Reshaping a two-helix minibinder for a Bacillales plasmid-related protein

The target, a plasmid-related protein from Bacillales or possibly one domain of it: MISAFCRQYPIKHIKNKHAAIFAAYHRDIPNIISNPDYVGQNPKEPSSIELYKFLTDHLLVAIKLDPSGYLYLSSFYDLHNGSDKIKKRLRTGRIVPFSSI

The starting binder, 63 residues long: MTALERLKRRAQRVARLIDRLVKRRIEKYDRGEDSEEDKKEKRRLRRLSRRMGRYFRIFLDMQ

Modelled complex:
């Protein structure tokens, strides 16, 4: 049976597409979830919460609650040009500092 | 129901609470609200986020 948090396909996709990031940082996922630097929502995926954390790399964890009620880890990767992307996303209001909410 | 299925259900309930609370907190933050109720909501969000992190640690350890 596939885990309620991690359907087998999303986990295999993350491991295959972002293998180096997963190997380096997967143990940090619980800490990123518990205390991110920034929180937001991808405008194209409103059922998804994005959690941002700087750990040498700018990491993004996306957690999705699909319409049937299943919770899963939909994305885990590093933001290329992360500092610039974070500045832009703060300007547009896509993300806010977690400390502010 | 198995222990794992019970844990998954609890995590799903917490995730729904976090989703609603984050959206409410962003709206209030955008309006500049900073009452005593906002402080309580911030503390609740931190508690729920820590709990969700513990759930994910358990689930990752099961991988």
């Amino acid at each position: 049976m596939i885990s309620a948090f991690c359907r087998q396909y999303p986990i295999k996709h993350i491991k295959n597409k972002h293998a180096a990031i997963f190997a380096a940082y997967h143990r940090d996922i619980p800490n990123i979830i518990s205390n991110p630097d920034y929180v937001g929502q991808n405008p194209k995926e409103p059922s998804s919460i994005e959690l941002y954390k700087f750990l040498t790399d700018h990491l993004l964890v996306a957690i999705k609650l699909d319409p049937s009620g299943y919770l899963y880890l939909s994305s885990f990767y590093d933001l290329h040009n992360g500092s610039d992307k974070i500045k832009k996303r703060l300007r547009t209001g896509r993300i806010v500092p977690f400390s502010s909410i | 129901m198995t222990a794992l299925e019970r844990l998954k259900r609890r995590a799903q309930r917490v995730a729904r609470l976090i989703d609603r609370l984050v959206k409410r907190r962003i709206e209030k933050y955008d309006r500049g609200e900073d009452s005593e109720e906002d402080k309580k909501e911030k503390r609740r969000l931190r508690r729920l986020s820590r709990r969700m992190g513990r759930y994910f640690r358990i689930f990752l350890d099961m991988q």

The binder's first helix runs past the target's I49, L65, G69 and L71, while its second covers F5 and the helical stretch from I29 to S34. Both reach the end of the target chain, around F98 and I101. All structures and outcomes here are computed, and none has been tested in the lab. Substitutions are always in the binder, and each design builds on the best design so far.

1. What happens with R to Y at position 46, M to Y at 52 and R to K at 57? In the second helix, R46 hydrogen-bonds to the target's F98 backbone, M52 touches its I33 and L71, and R57 meets its P30 and N31. The trio is predicted to destabilize the complex severely. The binder cannot be placed reliably, so no single cause stands out.

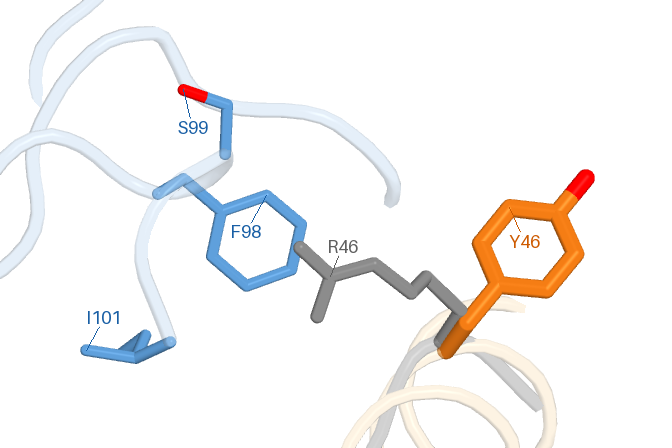
R to Y at 46, overlaid on the earlier pose near target F98, S99 and I101, with the old side chain gray, the new one orange and target residues blue. Dashes in these pictures mark polar contacts in a single prediction; only those that persist from model to model count as bonds in the text.

2. How about K to F at position 23, G to A at 53 and Q to S at 63? The originals only graze the target: K23 at Q41 and P46, G53 at P30, I33 and S34, and Q63 at S3. The predicted effect is strongly negative. No dependable pose emerges, and such faint contacts do not explain why.

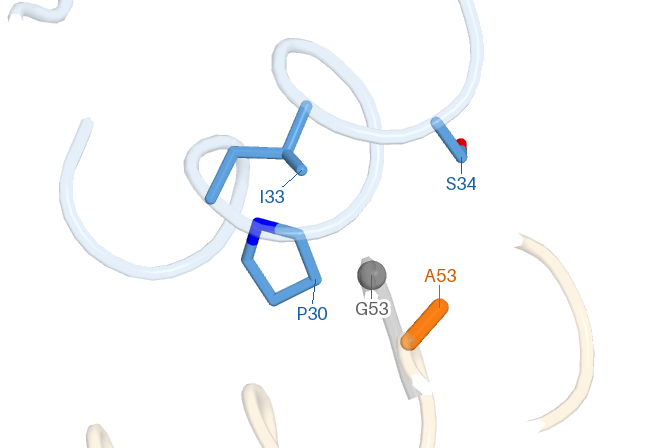
G to A at 53, overlaid on the earlier pose near target P30, I33 and S34.

3. What do K to D at position 23 and L to A at 60 do? K23 skims the target's Q41 and P46, and L60 rests against its I29 and P30. The pair is predicted to diminish binding sharply. The pose is again uncertain, and either the reversed charge or the lost hydrophobic bulk could be responsible.

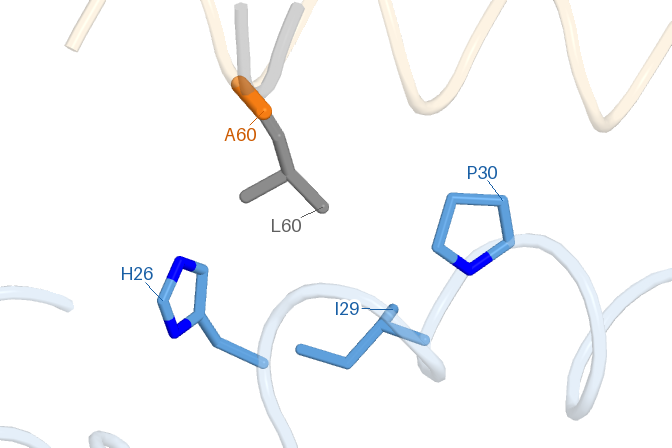
L to A at 60, overlaid on the earlier pose near target H26, I29 and P30.

4. Does R to Q at position 25 matter? R25, in the first helix, lies against the target's final residue, I101, and hydrogen-bonds to its backbone. This lone substitution is predicted to be very harmful. With no trustworthy pose, we can only infer that shorter, neutral glutamine lacks the reach or charge to hold the chain end.

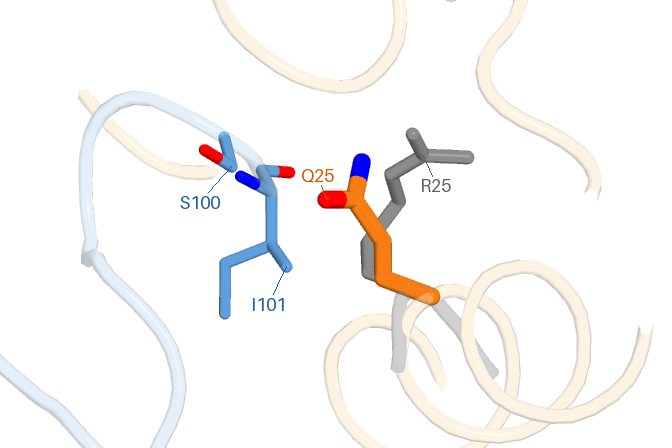
R to Q at 25, overlaid on the earlier pose near target S100 and I101.

5. What about R to K at position 46 alone? R46 leans on the target's F98 and bonds to its backbone. The substitution is expected to hurt. K46 hardly reaches F98 and the hydrogen bond is gone, suggesting that arginine's broad, flat tip supplies something positive charge alone does not.

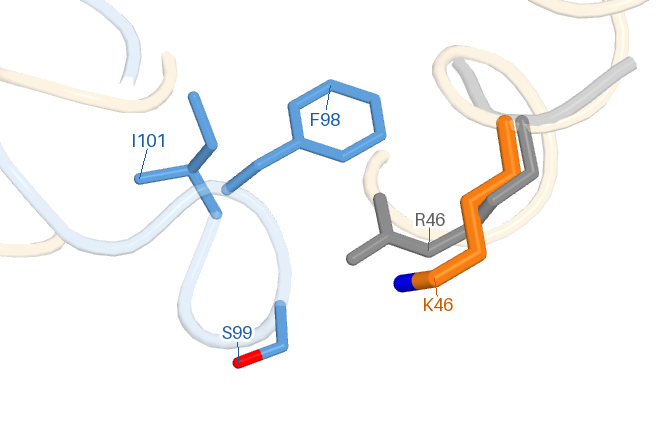
R to K at 46, beside target F98, S99 and I101.

6. What comes of D to Y at position 19? D19, in the first helix, sits against the target's I49. The substitution is predicted to boost binding greatly, making this the best design so far. Y19 spreads over the target's S47, I49, L65 and L71 and hydrogen-bonds to the S47 backbone, while binder Q12 gains a bond to the target's L71 backbone. A large ring probably suits this mostly greasy patch better than a short, charged side chain.

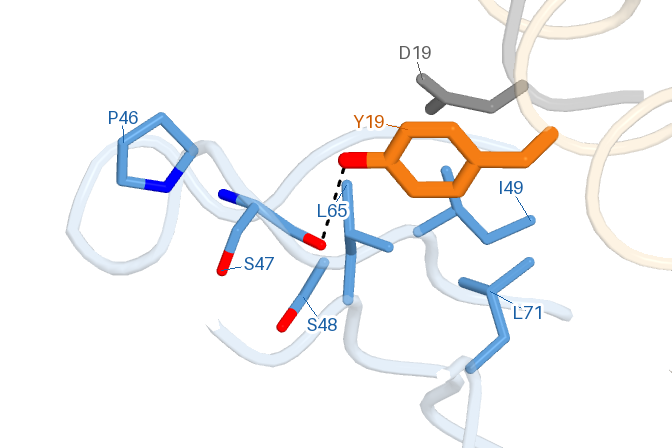
D to Y at 19, among target P46, S47, S48, I49, L65 and L71.

7. With Y19 carried forward, how do Q to E at position 12 and K to M at 23 fare? Q12 bonds to the target's A4 and L71 backbones, and K23 now touches its Q41 and bonds to its P46 backbone. The pair is predicted to destabilize the complex markedly. E12 touches only the target's S3, and M23 meets its Q41 and I49. Both lose their hydrogen bonds, so either could be the cause.

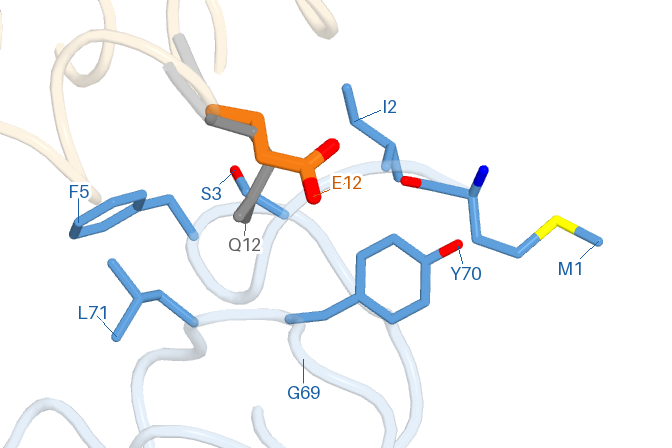
Q to E at 12, near target S3, F5, G69, Y70 and L71.

8. What follows from K to L at position 8 and Y to F at 19? K8 touches the target's S3, and Y19 covers the I49 patch while bonding to the target's S47 backbone. The predicted effect is negative. L8 makes no lasting contact, and F19 covers much the same surface without that bond. The missing hydroxyl may matter, but so may the missing lysine.

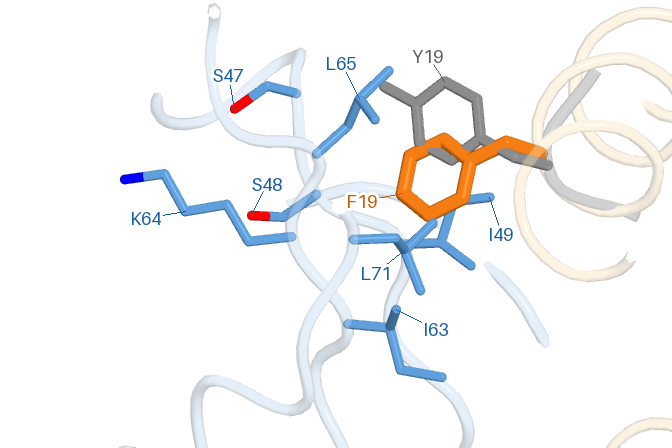
Y to F at 19, near target S47, I49, L65 and L71.

9. What does K to M at position 23 do by itself? K23 lies along the target's Q41 and bonds to its P46 backbone. The substitution is expected to hurt badly. M23 touches the target's Q41 and I49 but cannot donate the bond, and binder Y19 loses its hold on target S47. Lysine's amino group seems to secure this loop, and its loss could alone account for design 7.

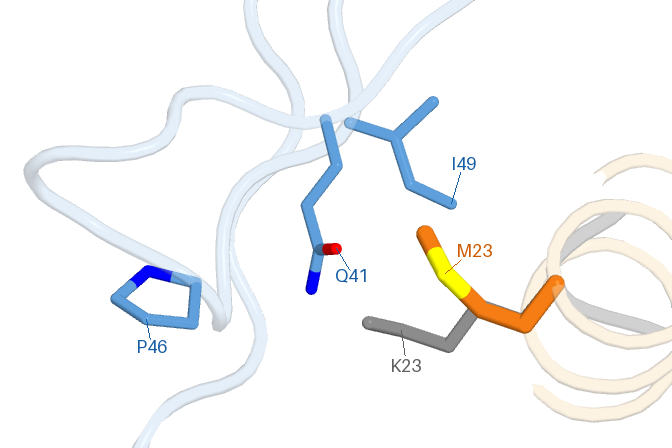
K to M at 23, beside target Q41, P46 and I49.

10. How does the complex respond to R to Y at position 16 and L to I at 45? R16 bonds to the target's G69 backbone and touches its L71, while L45 contacts its F98 and I101. Together they are predicted to diminish binding. I45 keeps the same partners, and Y16 lies on the target's L65 and L71 without the bond. That loss, or binder Y29 slipping off target I101, may be the cost.

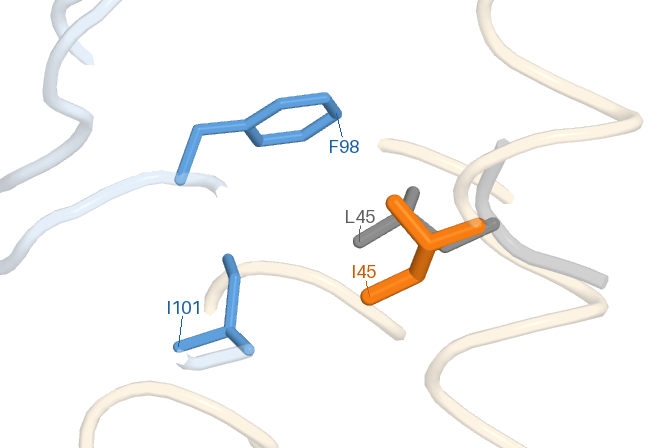
L to I at 45, beside target F98 and I101.

11. What about Q to E at position 12, Y to H at 19 and S to M at 49? Q12 bonds to the target's A4 and L71 backbones, Y19 covers its I49 patch, and S49 touches its S34. The combination is predicted to stabilize the complex and becomes the best design so far. The binder shifts: E12 settles along the target's L65 and G69 to L71, H19 bonds to its Q41 and P46 backbone, and M49 reaches its S34, P36, L51 and F98. Methionine plausibly fills hydrophobic space that serine left open, though the credit cannot be divided.

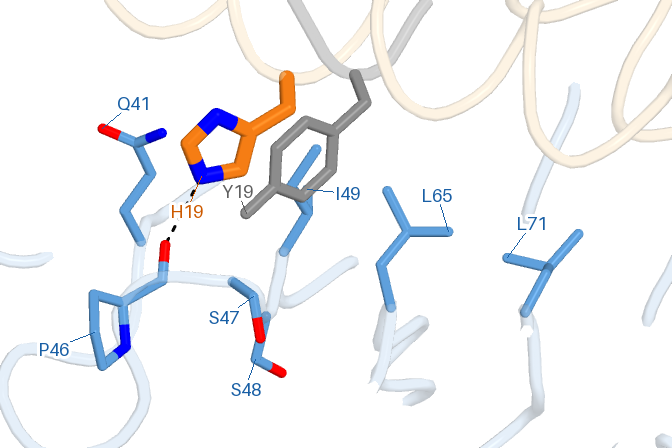
Y to H at 19, near target Q41, P46, S47 and I49.

12. Building on that trio, what do A to E at position 11, H to R at 19 and R to K at 57 bring? A11 brushes the target's L71, H19 bonds to its Q41 and P46, and R57 touches its P30. The set is predicted to be harmless but no better, and is not kept. E11 and K57 retain their partners, while R19 touches the target's S47 and bonds to its L65 backbone. Position 19 apparently can manage without a ring.

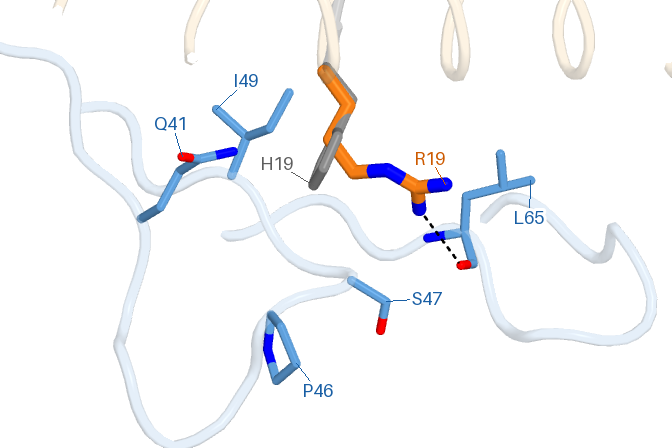
H to R at 19, near target Q41, P46, S47, I49 and L65.

13. What is the effect of E to Q at position 12 and H to F at 19? E12 bonds to the target's L71 backbone, and H19 to its Q41 and P46. The pair is predicted to be helpful, giving a new best design so far. Q12 bonds to the target's G69 backbone, and F19 lies across its S47, S48 and I49, with its own backbone bonding to target Q41. Either the neutral amide or the greasier ring may help. F19 fared differently in design 8, but against tyrosine and with different accompanying residues.

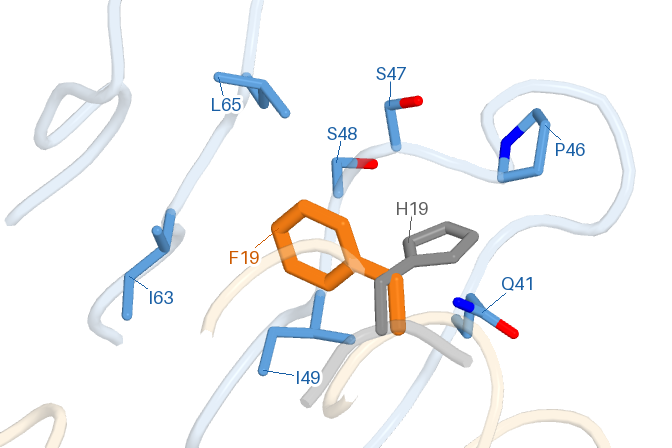
H to F at 19, near target Q41, S47, S48 and I49.

14. With Q12, F19 and M49 in place, what of V to Y at position 22, R to H at 57 and F to I at 59? V22 touches the target's I49, R57 meets its P30 and bonds to its N31, and F59 has no regular partner. The predicted effect is heavily negative. Y22 extends to the target's V39, G40, Q41 and I101, and I59 finds its I2 and F5. However, H57 loses the N31 bond and F19 the Q41 bond, perhaps outweighing the added surface.

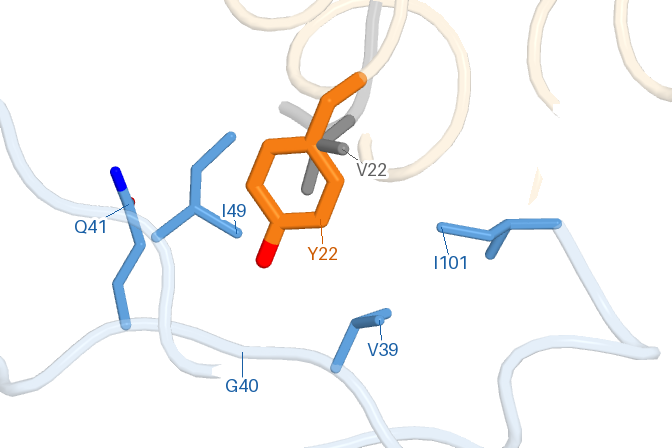
V to Y at 22, among target V39, G40, Q41, I49 and I101.

15. How do R to N at position 16 and Q to D at 63 play out? R16 rests on the target's L65, and Q63, at the binder's tail, skims its Q8. The predicted effect is neutral, and neither is kept. N16 nearly leaves the target's L65, while D63 forms a salt bridge with its K15. The effects may cancel, or both may be minor.

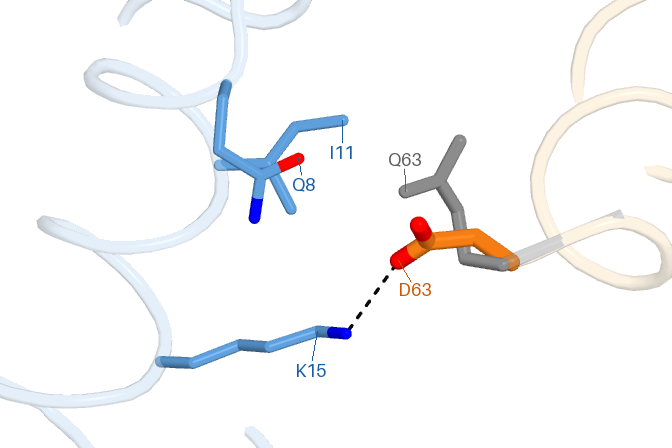
Q to D at 63, near target Q8, I11 and K15.

16. What happens with D to I at position 30, D to E at 34 and F to Q at 56? Neither aspartate holds the target, whereas F56 nestles among its I33, I63, L71 and L73. The design is predicted to destabilize the complex. I30 only grazes the target and E34 stays clear. Q56 turns to bond with the target's S3 and A4 backbone, probably poor compensation for leaving most of that hydrophobic cluster.

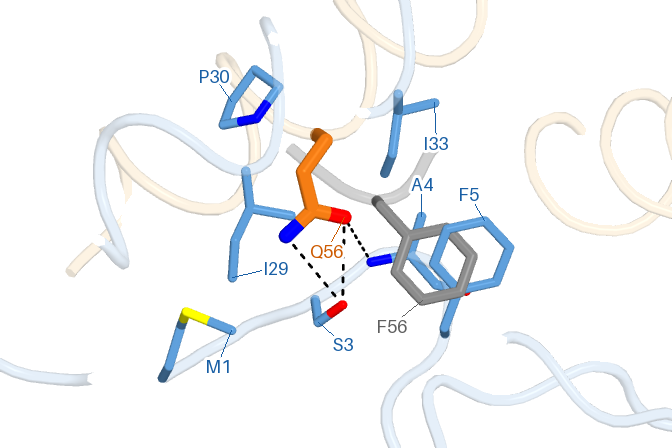
F to Q at 56, near target S3, A4, I29, P30 and I33.

17. What about A to D at position 15, R to E at 25 and L to A at 45? A15 touches the target's L71, R25 bonds to its I101 backbone, and L45 contacts its F98 and I101. These substitutions are predicted to be highly harmful. The binder shifts and D15 bonds to the target's L71 backbone, but E25 loses its bond and A45 its contacts. A looser grip on the target's tail would fit design 4, though all three may contribute.

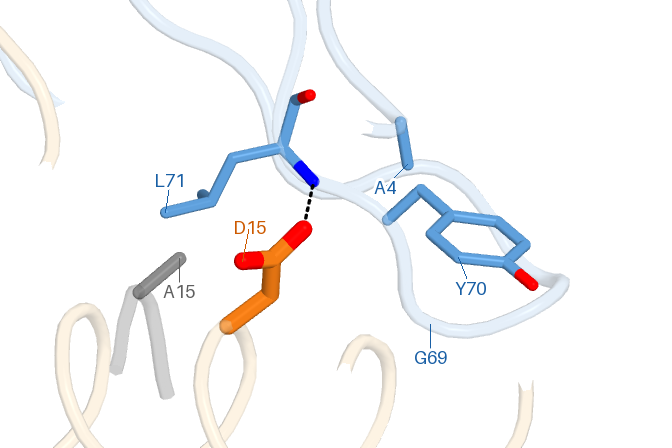
A to D at 15, near target A4, G69, Y70 and L71.

18. Where do F to P at position 19 and Y to K at 29 lead? F19 spans the target's S47 to I49, and Y29 covers its V96, S100 and I101. The pair is predicted to diminish binding steeply. P19 keeps only the target's I49, and K29 lets go of its V96. Besides covering less surface, proline may distort the first helix.

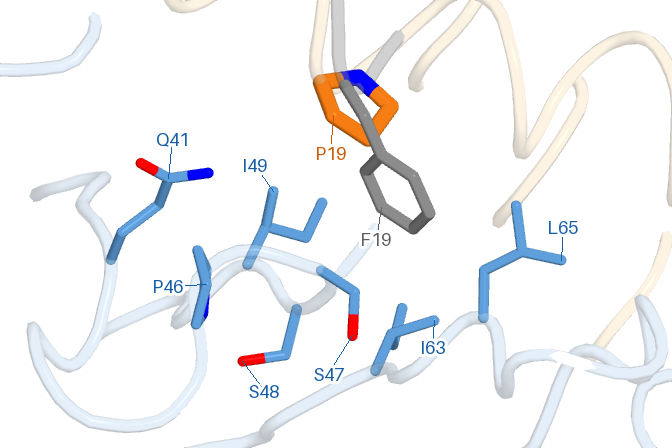
F to P at 19, near target Q41, S47, S48 and I49.

19. What results from K to E at position 42, M to L at 52 and F to E at 56? K42 touches the target's I101, M52 its I33 and L71, and F56 its cluster around I63. The combination is expected to hurt. In a shifted pose, E42 leaves the target's I101, L52 trades its L71 for F5, and E56 bonds to its S3 and A4. As in design 16, a polar residue at 56 abandons most of the cluster, a plausible shared cause.

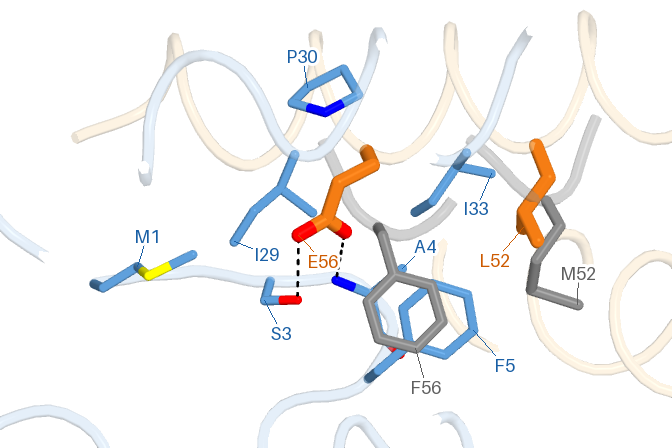
F to E at 56 and M to L at 52, near target S3, A4, F5, P30 and I33.

The best overall is design 13: MTALERLKRRAQRVARLIFRLVKRRIEKYDRGEDSEEDKKEKRRLRRLMRRMGRYFRIFLDMQ

It differs from the start only by D to F at position 19 and S to M at 49, yet is predicted to bind far better, with a confidently modelled interface.

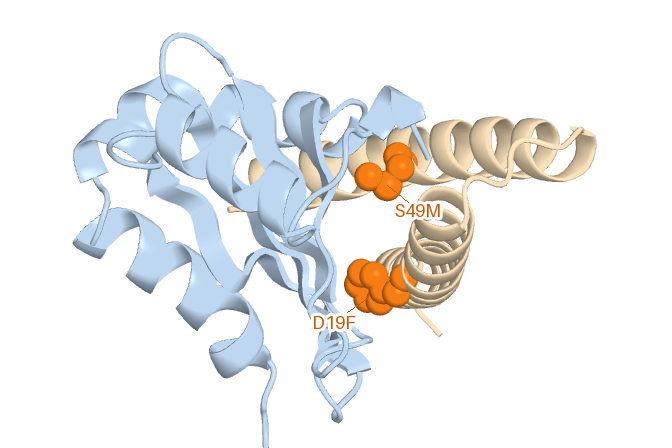
The final complex, with the target pale blue, the binder pale orange and side chains that differ from the start as orange spheres.

So what does this target want? The predictions favor a large side chain at binder position 19, beside the target's S47 to I49. Tyrosine gives the clearest gain and the best design uses phenylalanine, while histidine and arginine also appear workable. Along the second helix, they favor hydrophobic L45, M49, M52 and F56 against the surface running from the target's F98 to its I33 and L71, although these were tested only in combinations.

The predictions also favor hydrogen-bond donors facing exposed target backbone: R25 at I101, R46 at F98 and, more tentatively, Q12 near G69. K23 looks worth keeping too, since replacing it alone is predicted to be very costly in the Y19 design.

They argue against swapping R25 or R46 even for similar residues and, with less certainty, against proline at 19, polar residues at 56, or added surface that comes at the expense of existing hydrogen bonds.